Shaping a minibinder against an archaeal dUTP diphosphatase

A tryptophan on a β-strand, with arginines close by, is the most distinctive feature of the site considered here. The target is a dUTP diphosphatase from a Hadesarchaea archaeon, and the binder is a three-helix protein of 77 residues. All structures and changes in binding described here come from computational prediction, not from laboratory measurement.

Target sequence: MKLRYRKLDPSARIEGPRHEGDAGVDLFSSEEVVVEPGESRWVGTGIAVEIPRGYVGIVKERSGLAHRFGTGAGVVDSSYRGEVRVLVRNLGREPLRIGKGEPLAQLLLLPCAEVELEEGELSPTERGERGFGSTRSSGGPLST

Starting binder: NPAVRRFAREQDEIDRAFEKPGLSEDEFNRAMDKHLELDRRVSEEVDRIEREEGDEAAVRFNRGMVALRRAYLAARQ

Initially, binder helix 1 lies beside target Ser40, Arg41 and Trp42. Helix 2 runs from target Leu87 past Trp42 to Tyr80 and Arg81, and helix 3 reaches target Arg6, Leu8, Asp9 and Glu31. Every change is made in the binder, and each round is compared with the incumbent, the best design up to that point.

Round 1. H35A, V42Q and R69H enter together. Binder His35 and Arg69 both rest against target Trp42, and Arg69 also forms a salt bridge with target Glu31, while binder Val42 has no regular partner. The variant is predicted to bind far worse, and no reliable complex emerges. Shortening side chains around the tryptophan may strip away its cover, but the changes cannot be judged separately.

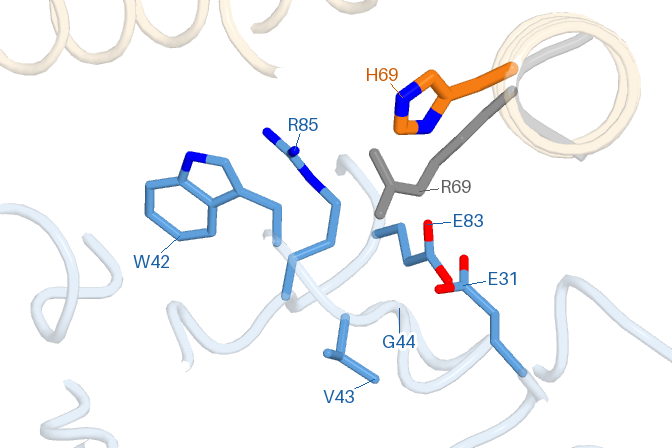
R69H superposed on the starting pose near target Glu31, Trp42 and Arg85, with the old side chain gray, the new one orange and target residues blue. Dashes in these pictures mark polar contacts in a single prediction; the text counts only contacts that most of the models share.

Round 2. D39N replaces a helix 2 aspartate that lies against target Tyr80 and pairs with the charge of target Arg85. Predicted binding improves, and this design becomes the incumbent. Asn39 keeps the tyrosine contact and exchanges the salt bridge for a hydrogen bond to the same arginine. A neutral amide of similar size may be cheaper to shield from water than a carboxylate.

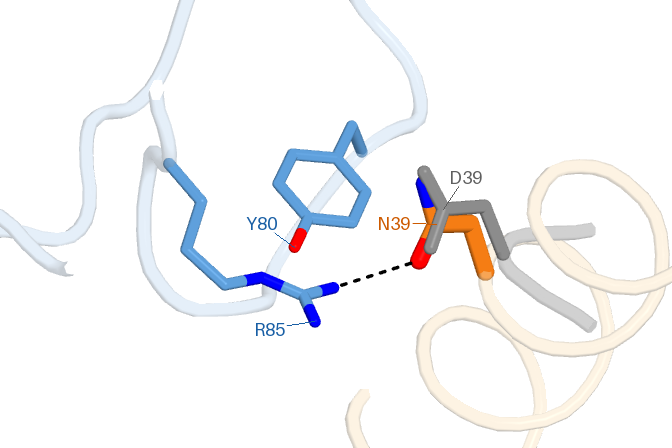
D39N beside target Tyr80 and Arg85.

Round 3. N62H alters a helix 3 asparagine that touches target Leu8 and hydrogen-bonds to the backbone of target Arg81. The model predicts much weaker binding and cannot place the binder with confidence. A rigid, polar ring may fit poorly between the leucine and the neighbouring loop.

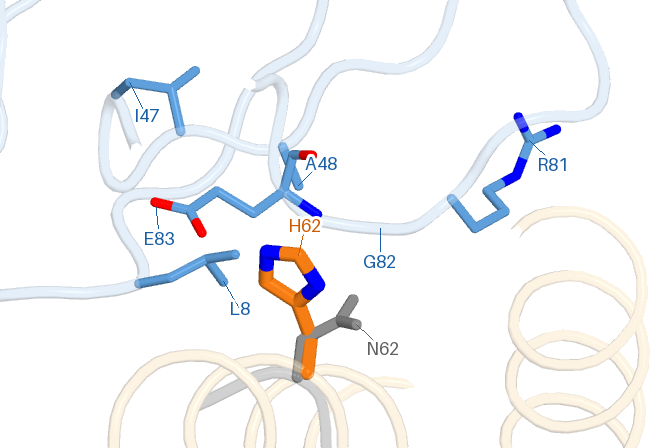
N62H superposed on the incumbent's pose, near target Leu8, Ala48 and Arg81.

Round 4. E19R, N39R and E56Y span all three helices. Binder Glu19 forms a salt bridge with target Arg41 and a backbone hydrogen bond with target Ser40, binder Asn39 meets target Tyr80 and Arg85, and binder Glu56 pairs with target Arg6. The combination is predicted to bind far worse, with no dependable pose. Placing arginines opposite target arginines while removing acidic partners is a plausible cause, though no change is isolated.

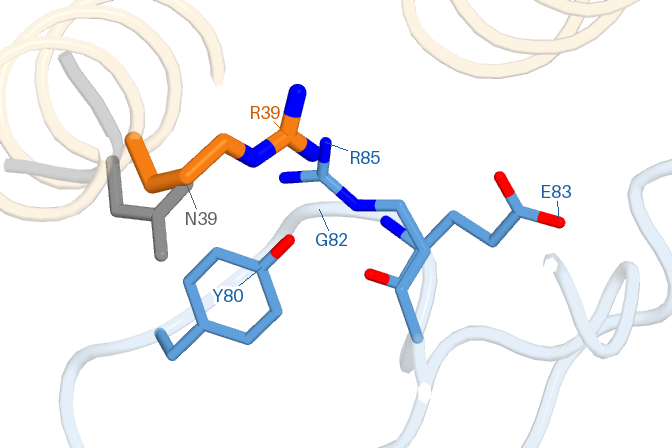
N39R superposed on the incumbent's pose, near target Tyr80 and Arg85.

Round 5. E19D shortens the binder glutamate that lies along target Arg41, close to the like charge of target Glu39. Binding is predicted to be worse, and the arrangement of the complex becomes uncertain. Keeping the negative charge is evidently not enough, perhaps because the shorter acid presents it in a different place.

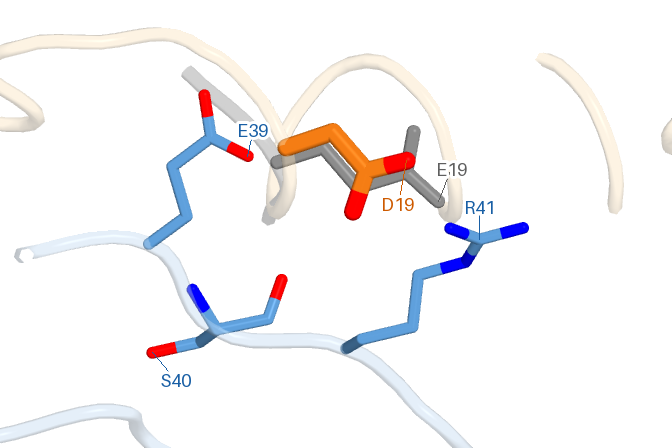
E19D beside target Glu39, Ser40 and Arg41.

Round 6. E19Q keeps the length of the same glutamate but removes the charge that pairs with target Arg41. This variant is predicted to bind worse. Gln19 still leans on the arginine, but the salt bridge and the backbone bond to target Ser40 disappear, as does a hydrogen bond from binder Ser43 to the backbone of target Arg81. The cost may lie in losing these contacts with nothing to replace them.

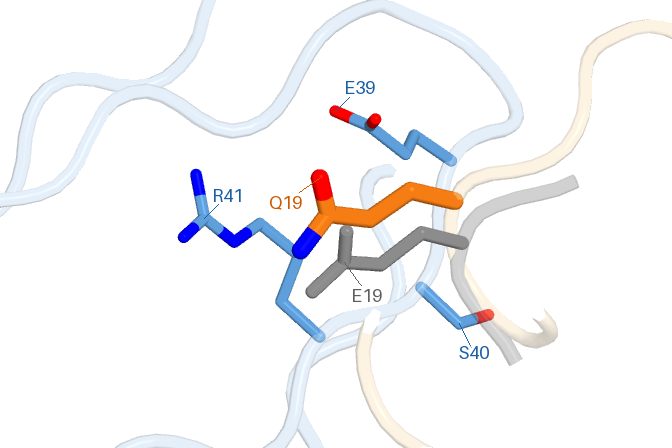
E19Q with target Glu39, Ser40 and Arg41.

Round 7. D15I changes a helix 1 aspartate that only grazes target Trp42 and Arg85. Predicted binding falls sharply, and no convincing complex remains. Such light contacts hardly explain the loss, although an acid near the arginine may matter more than they suggest.

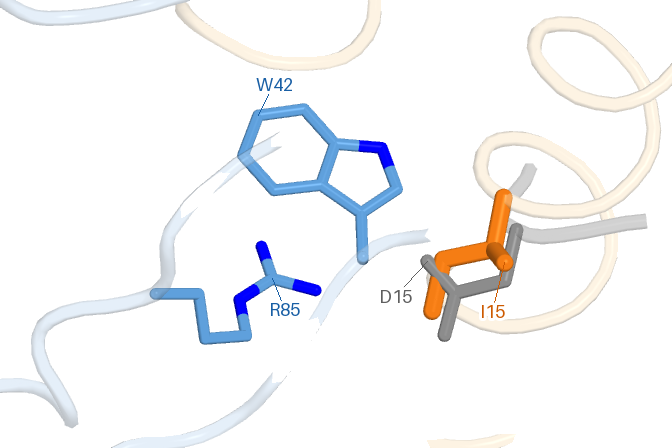
D15I near target Trp42 and Arg85.

Round 8. Q77W puts a large aromatic at the binder's C-terminus, where glutamine brushes target Glu32 and Val33. The result is predicted to bind worse and lacks a trustworthy pose. The glutamine's marginal contacts offer no clear reason.

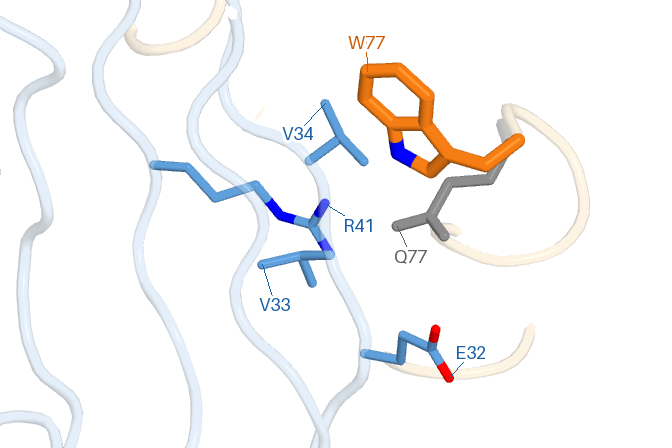
Q77W near target Glu32, Val33 and Arg41.

Round 9. G22Q, S43V and L73R are combined. Binder Ser43 hydrogen-bonds to the backbone of target Ser79 and Arg81 and touches Tyr80. Binder Gly22 only skims target Gly38, as binder Leu73 does target Glu31 and Arg41. Much worse binding is predicted, without a settled pose. Valine lacks serine's hydroxyl, which makes S43V a reasonable suspect, but its effect is not separated from the others.

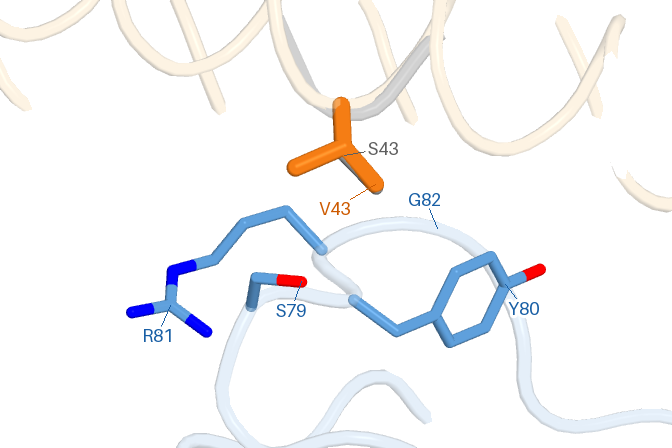
S43V superposed on the incumbent's pose, beside target Ser79, Tyr80 and Arg81.

Round 10. N39F substitutes an aromatic ring for the binder amide that contacts target Tyr80 and Arg85. The design is predicted to bind far worse, and its placement is unreliable. Phenylalanine can stack with tyrosine in principle, but this space probably suits a compact polar residue.

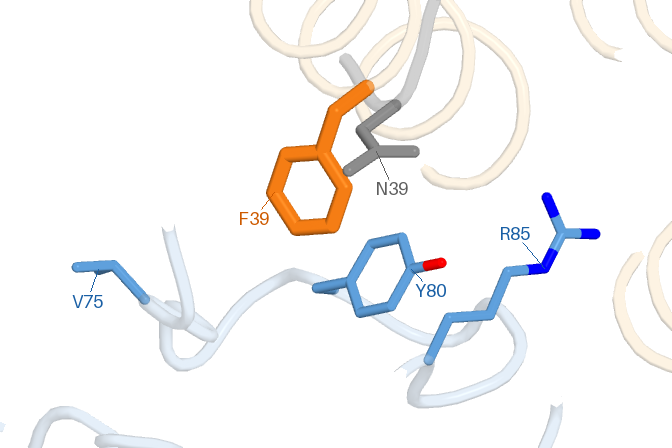
N39F among target Val75, Tyr80 and Arg85.

Round 11. E19Y, E56S and R63K are made at once. Binder Glu19 and Glu56 pair with target Arg41 and Arg6 respectively, while binder Arg63 lies on target Leu8 and hydrogen-bonds to the backbone of target Lys7. Predicted binding is far poorer, and the model finds no firm docking. Loss of the salt bridges or of the arginine's reach could each contribute.

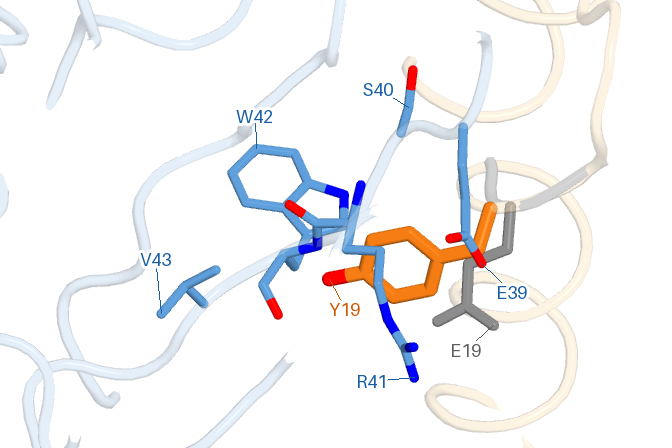
E19Y superposed on the incumbent's pose, near target Glu39, Ser40 and Arg41.

Round 12. N62L replaces the binder asparagine that touches target Leu8 and bonds to the backbone of target Arg81. The variant is predicted to bind better and takes over as incumbent. Leu62 gives up the hydrogen bond but keeps the leucine contact. Elsewhere, binder Glu50 gains a salt bridge with target Arg6, and binder Ser43 settles against target Arg81. Read alongside N62H, this suggests that a snug aliphatic fit matters more here than the ability to hydrogen-bond.

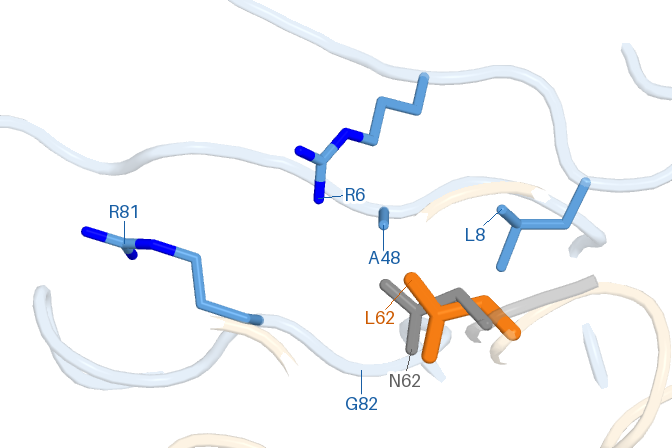
N62L among target Arg6, Leu8, Ala48 and Arg81.

Round 13. V59L, R63Q and L73Q all fall in helix 3. In the incumbent, Val59 rests on target Arg6, Arg63 engages target Lys7 and Leu8, and Leu73 touches target Val33. Predicted binding is essentially unchanged, so the incumbent stays. Leu59 makes only glancing contact, and Gln63 keeps target Leu8 but loses the backbone bond. Meanwhile Gln73 hydrogen-bonds to target Glu31, and binder Asp15 gains a salt bridge with target Arg85. Gains and losses may cancel.

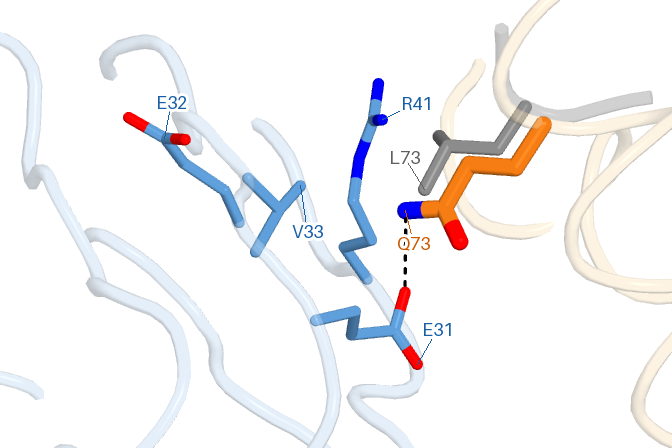
L73Q near target Glu31, Val33 and Arg41.

Round 14. D15N, E19D and S43N are chemically modest changes. Binder Asp15 grazes target Trp42, binder Glu19 holds target Ser40 and Arg41, and binder Ser43 bonds to the backbone of target Arg81. Together they are predicted to weaken binding greatly. Asn43 still bonds to the target loop and Asp19 still pairs with the arginine, but the bond to target Ser40 goes. Binder Glu50 also releases target Arg6, and binder Arg70 loses a hydrogen bond to target Ser30. These distant losses suggest a shift of the whole binder, though only E19D has been shown to be unfavorable alone.

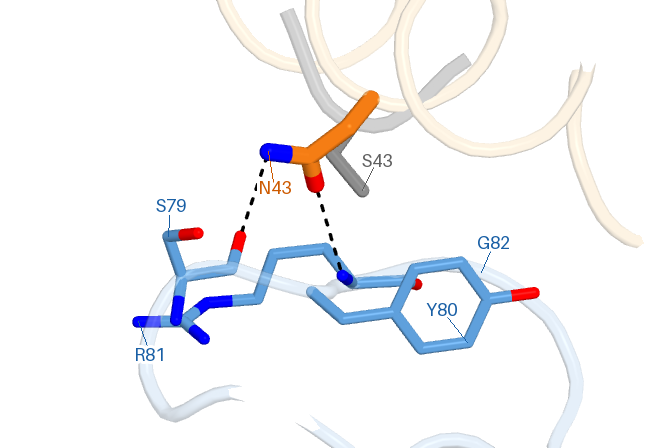
S43N beside target Ser79, Tyr80 and Arg81.

Round 15. E19N, V59L and L73R are introduced together. Binder Glu19 contacts target Ser40 and Arg41, binder Val59 target Arg6, and binder Leu73 target Val33. Better binding is predicted, and the new incumbent carries all three. Asn19 has no salt bridge, but it touches target Arg41 and hydrogen-bonds to the Ser40 backbone, a link that Gln19 lacked. Leu59 stays on target Arg6, and Arg73 pairs with target Glu31 despite the nearby positive charge of target Arg41. Binder Asp15 and Arg69 gain salt bridges with target Arg85 and Glu83 respectively, while binder Gln11 and Asn39 lose their hydrogen bonds to that arginine. The new charge pairs may explain the gain, but no single change can claim it. L73R also appeared in round 9, with different companions and the opposite outcome.

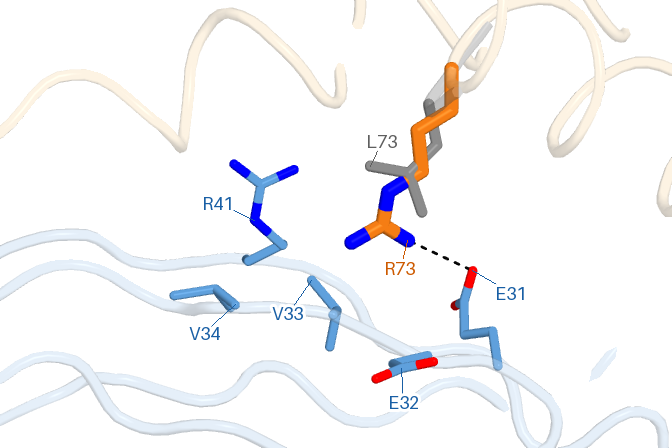
L73R near target Glu31, Val33 and Arg41.

Round 16. R70K exchanges a helix 3 arginine that forms a salt bridge with target Asp9 and hydrogen-bonds to both the backbone and side chain of target Ser30. The variant is predicted to bind about as well and is not adopted. Lys70 retains the salt bridge and the backbone bond, so a long, positively charged side chain seems sufficient.

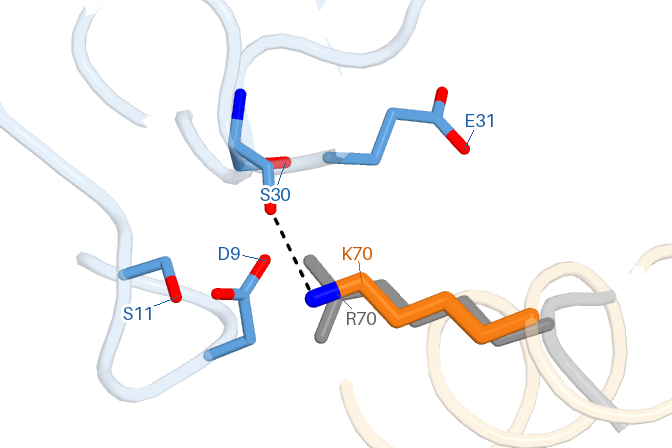
R70K with target Asp9, Ser30 and Glu31.

Round 17. D15A, H35N and E50R replace the binder residues that meet target Arg85, Trp42 and Arg6 respectively, the acids through salt bridges and the histidine through packing. The prediction is for far worse binding, with no credible pose. Removing the acids, setting an arginine against target Arg6 and withdrawing a ring from the tryptophan could all be responsible.

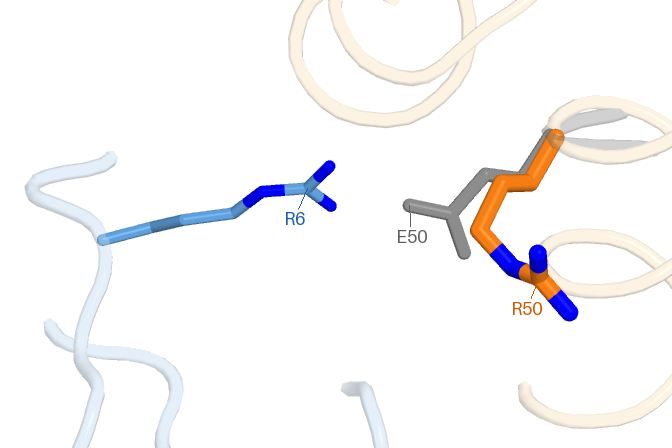
E50R superposed on the incumbent's pose, beside target Arg6.

Round 18. R63Q is made alone, at the binder arginine that covers target Leu8 and bonds to the backbone of target Lys7. It is predicted to bind much worse. Gln63 keeps the leucine contact but loses the bond. Further away, binder Asp15 and Arg69 lose their salt bridges, although the hydrogen bonds to target Arg85 return. The arginine probably helps hold the binder in register. In round 13 the same change came with no net loss, so the different residues around it may have compensated there.

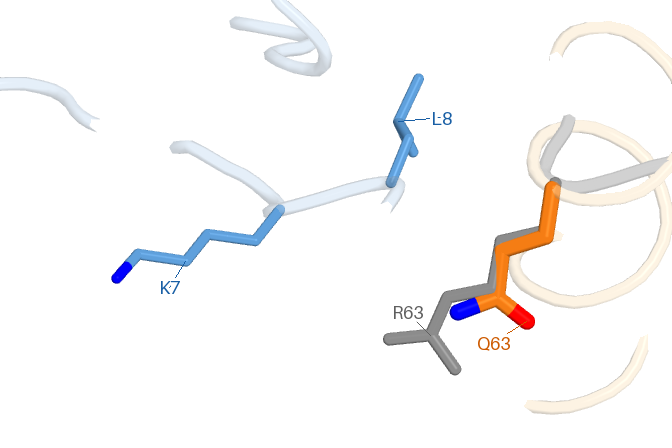
R63Q beside target Lys7 and Leu8.

Round 19. N19E, D55E and L62Q are combined. Binder Asn19 contacts target Ser40 and Arg41, binder Asp55 scarcely reaches target Arg6, and binder Leu62 sits on target Leu8. Predicted binding drops steeply, and no pose can be trusted. Because earlier incumbents accommodate Glu19, the polar replacement for Leu62 is the more natural suspect, though this remains an inference.

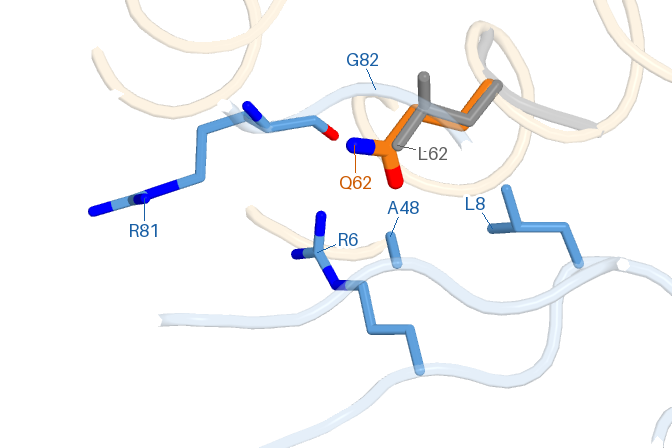
L62Q superposed on the incumbent's pose, near target Leu8, Ala48 and Arg81.

The best design overall is that of round 15, which carries E19N, D39N, V59L, N62L and L73R. It is predicted to bind far better than the starting design, and its interface is modelled with confidence.

Final binder: NPAVRRFAREQDEIDRAFNKPGLSEDEFNRAMDKHLELNRRVSEEVDRIEREEGDEAALRFLRGMVALRRAYRAARQ

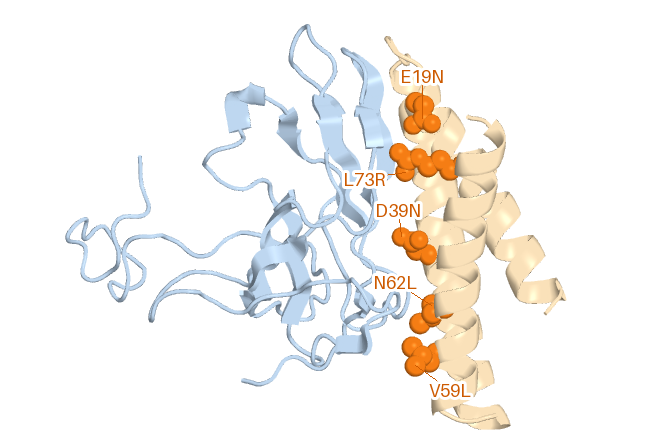
The final complex, with the target pale blue, the binder pale orange and the side chains that differ from the start as orange spheres.

For this target, the predictions favor nonpolar packing at Trp42 and Leu8, framed by well-placed polar contacts. Binder Phe18, Met32 and His35 cover the tryptophan, with binder Phe28 on target Leu87, although these are not tested singly. Around target Leu8, binder position 62 favors leucine over asparagine or histidine, and position 63 favors an arginine that reaches the Lys7 backbone. Beside target Tyr80, binder position 39 favors a small neutral amide, and binder Ser43 bonds to the adjoining loop backbone. Binder position 19 accommodates glutamate or, with the other round 15 changes, asparagine, both of which maintain a link to target Ser40.

The favored design also matches charges. Binder Asp15 and Glu50 face target Arg85 and Arg6, binder Arg69 and Arg73 face target Glu31, and either arginine or lysine at position 70 serves target Asp9. The predictions argue against bulky rings at binder positions 39, 62 and 77, isoleucine at 15, aspartate or glutamine at 19 and, less certainly, charge reversals opposite the target's arginines.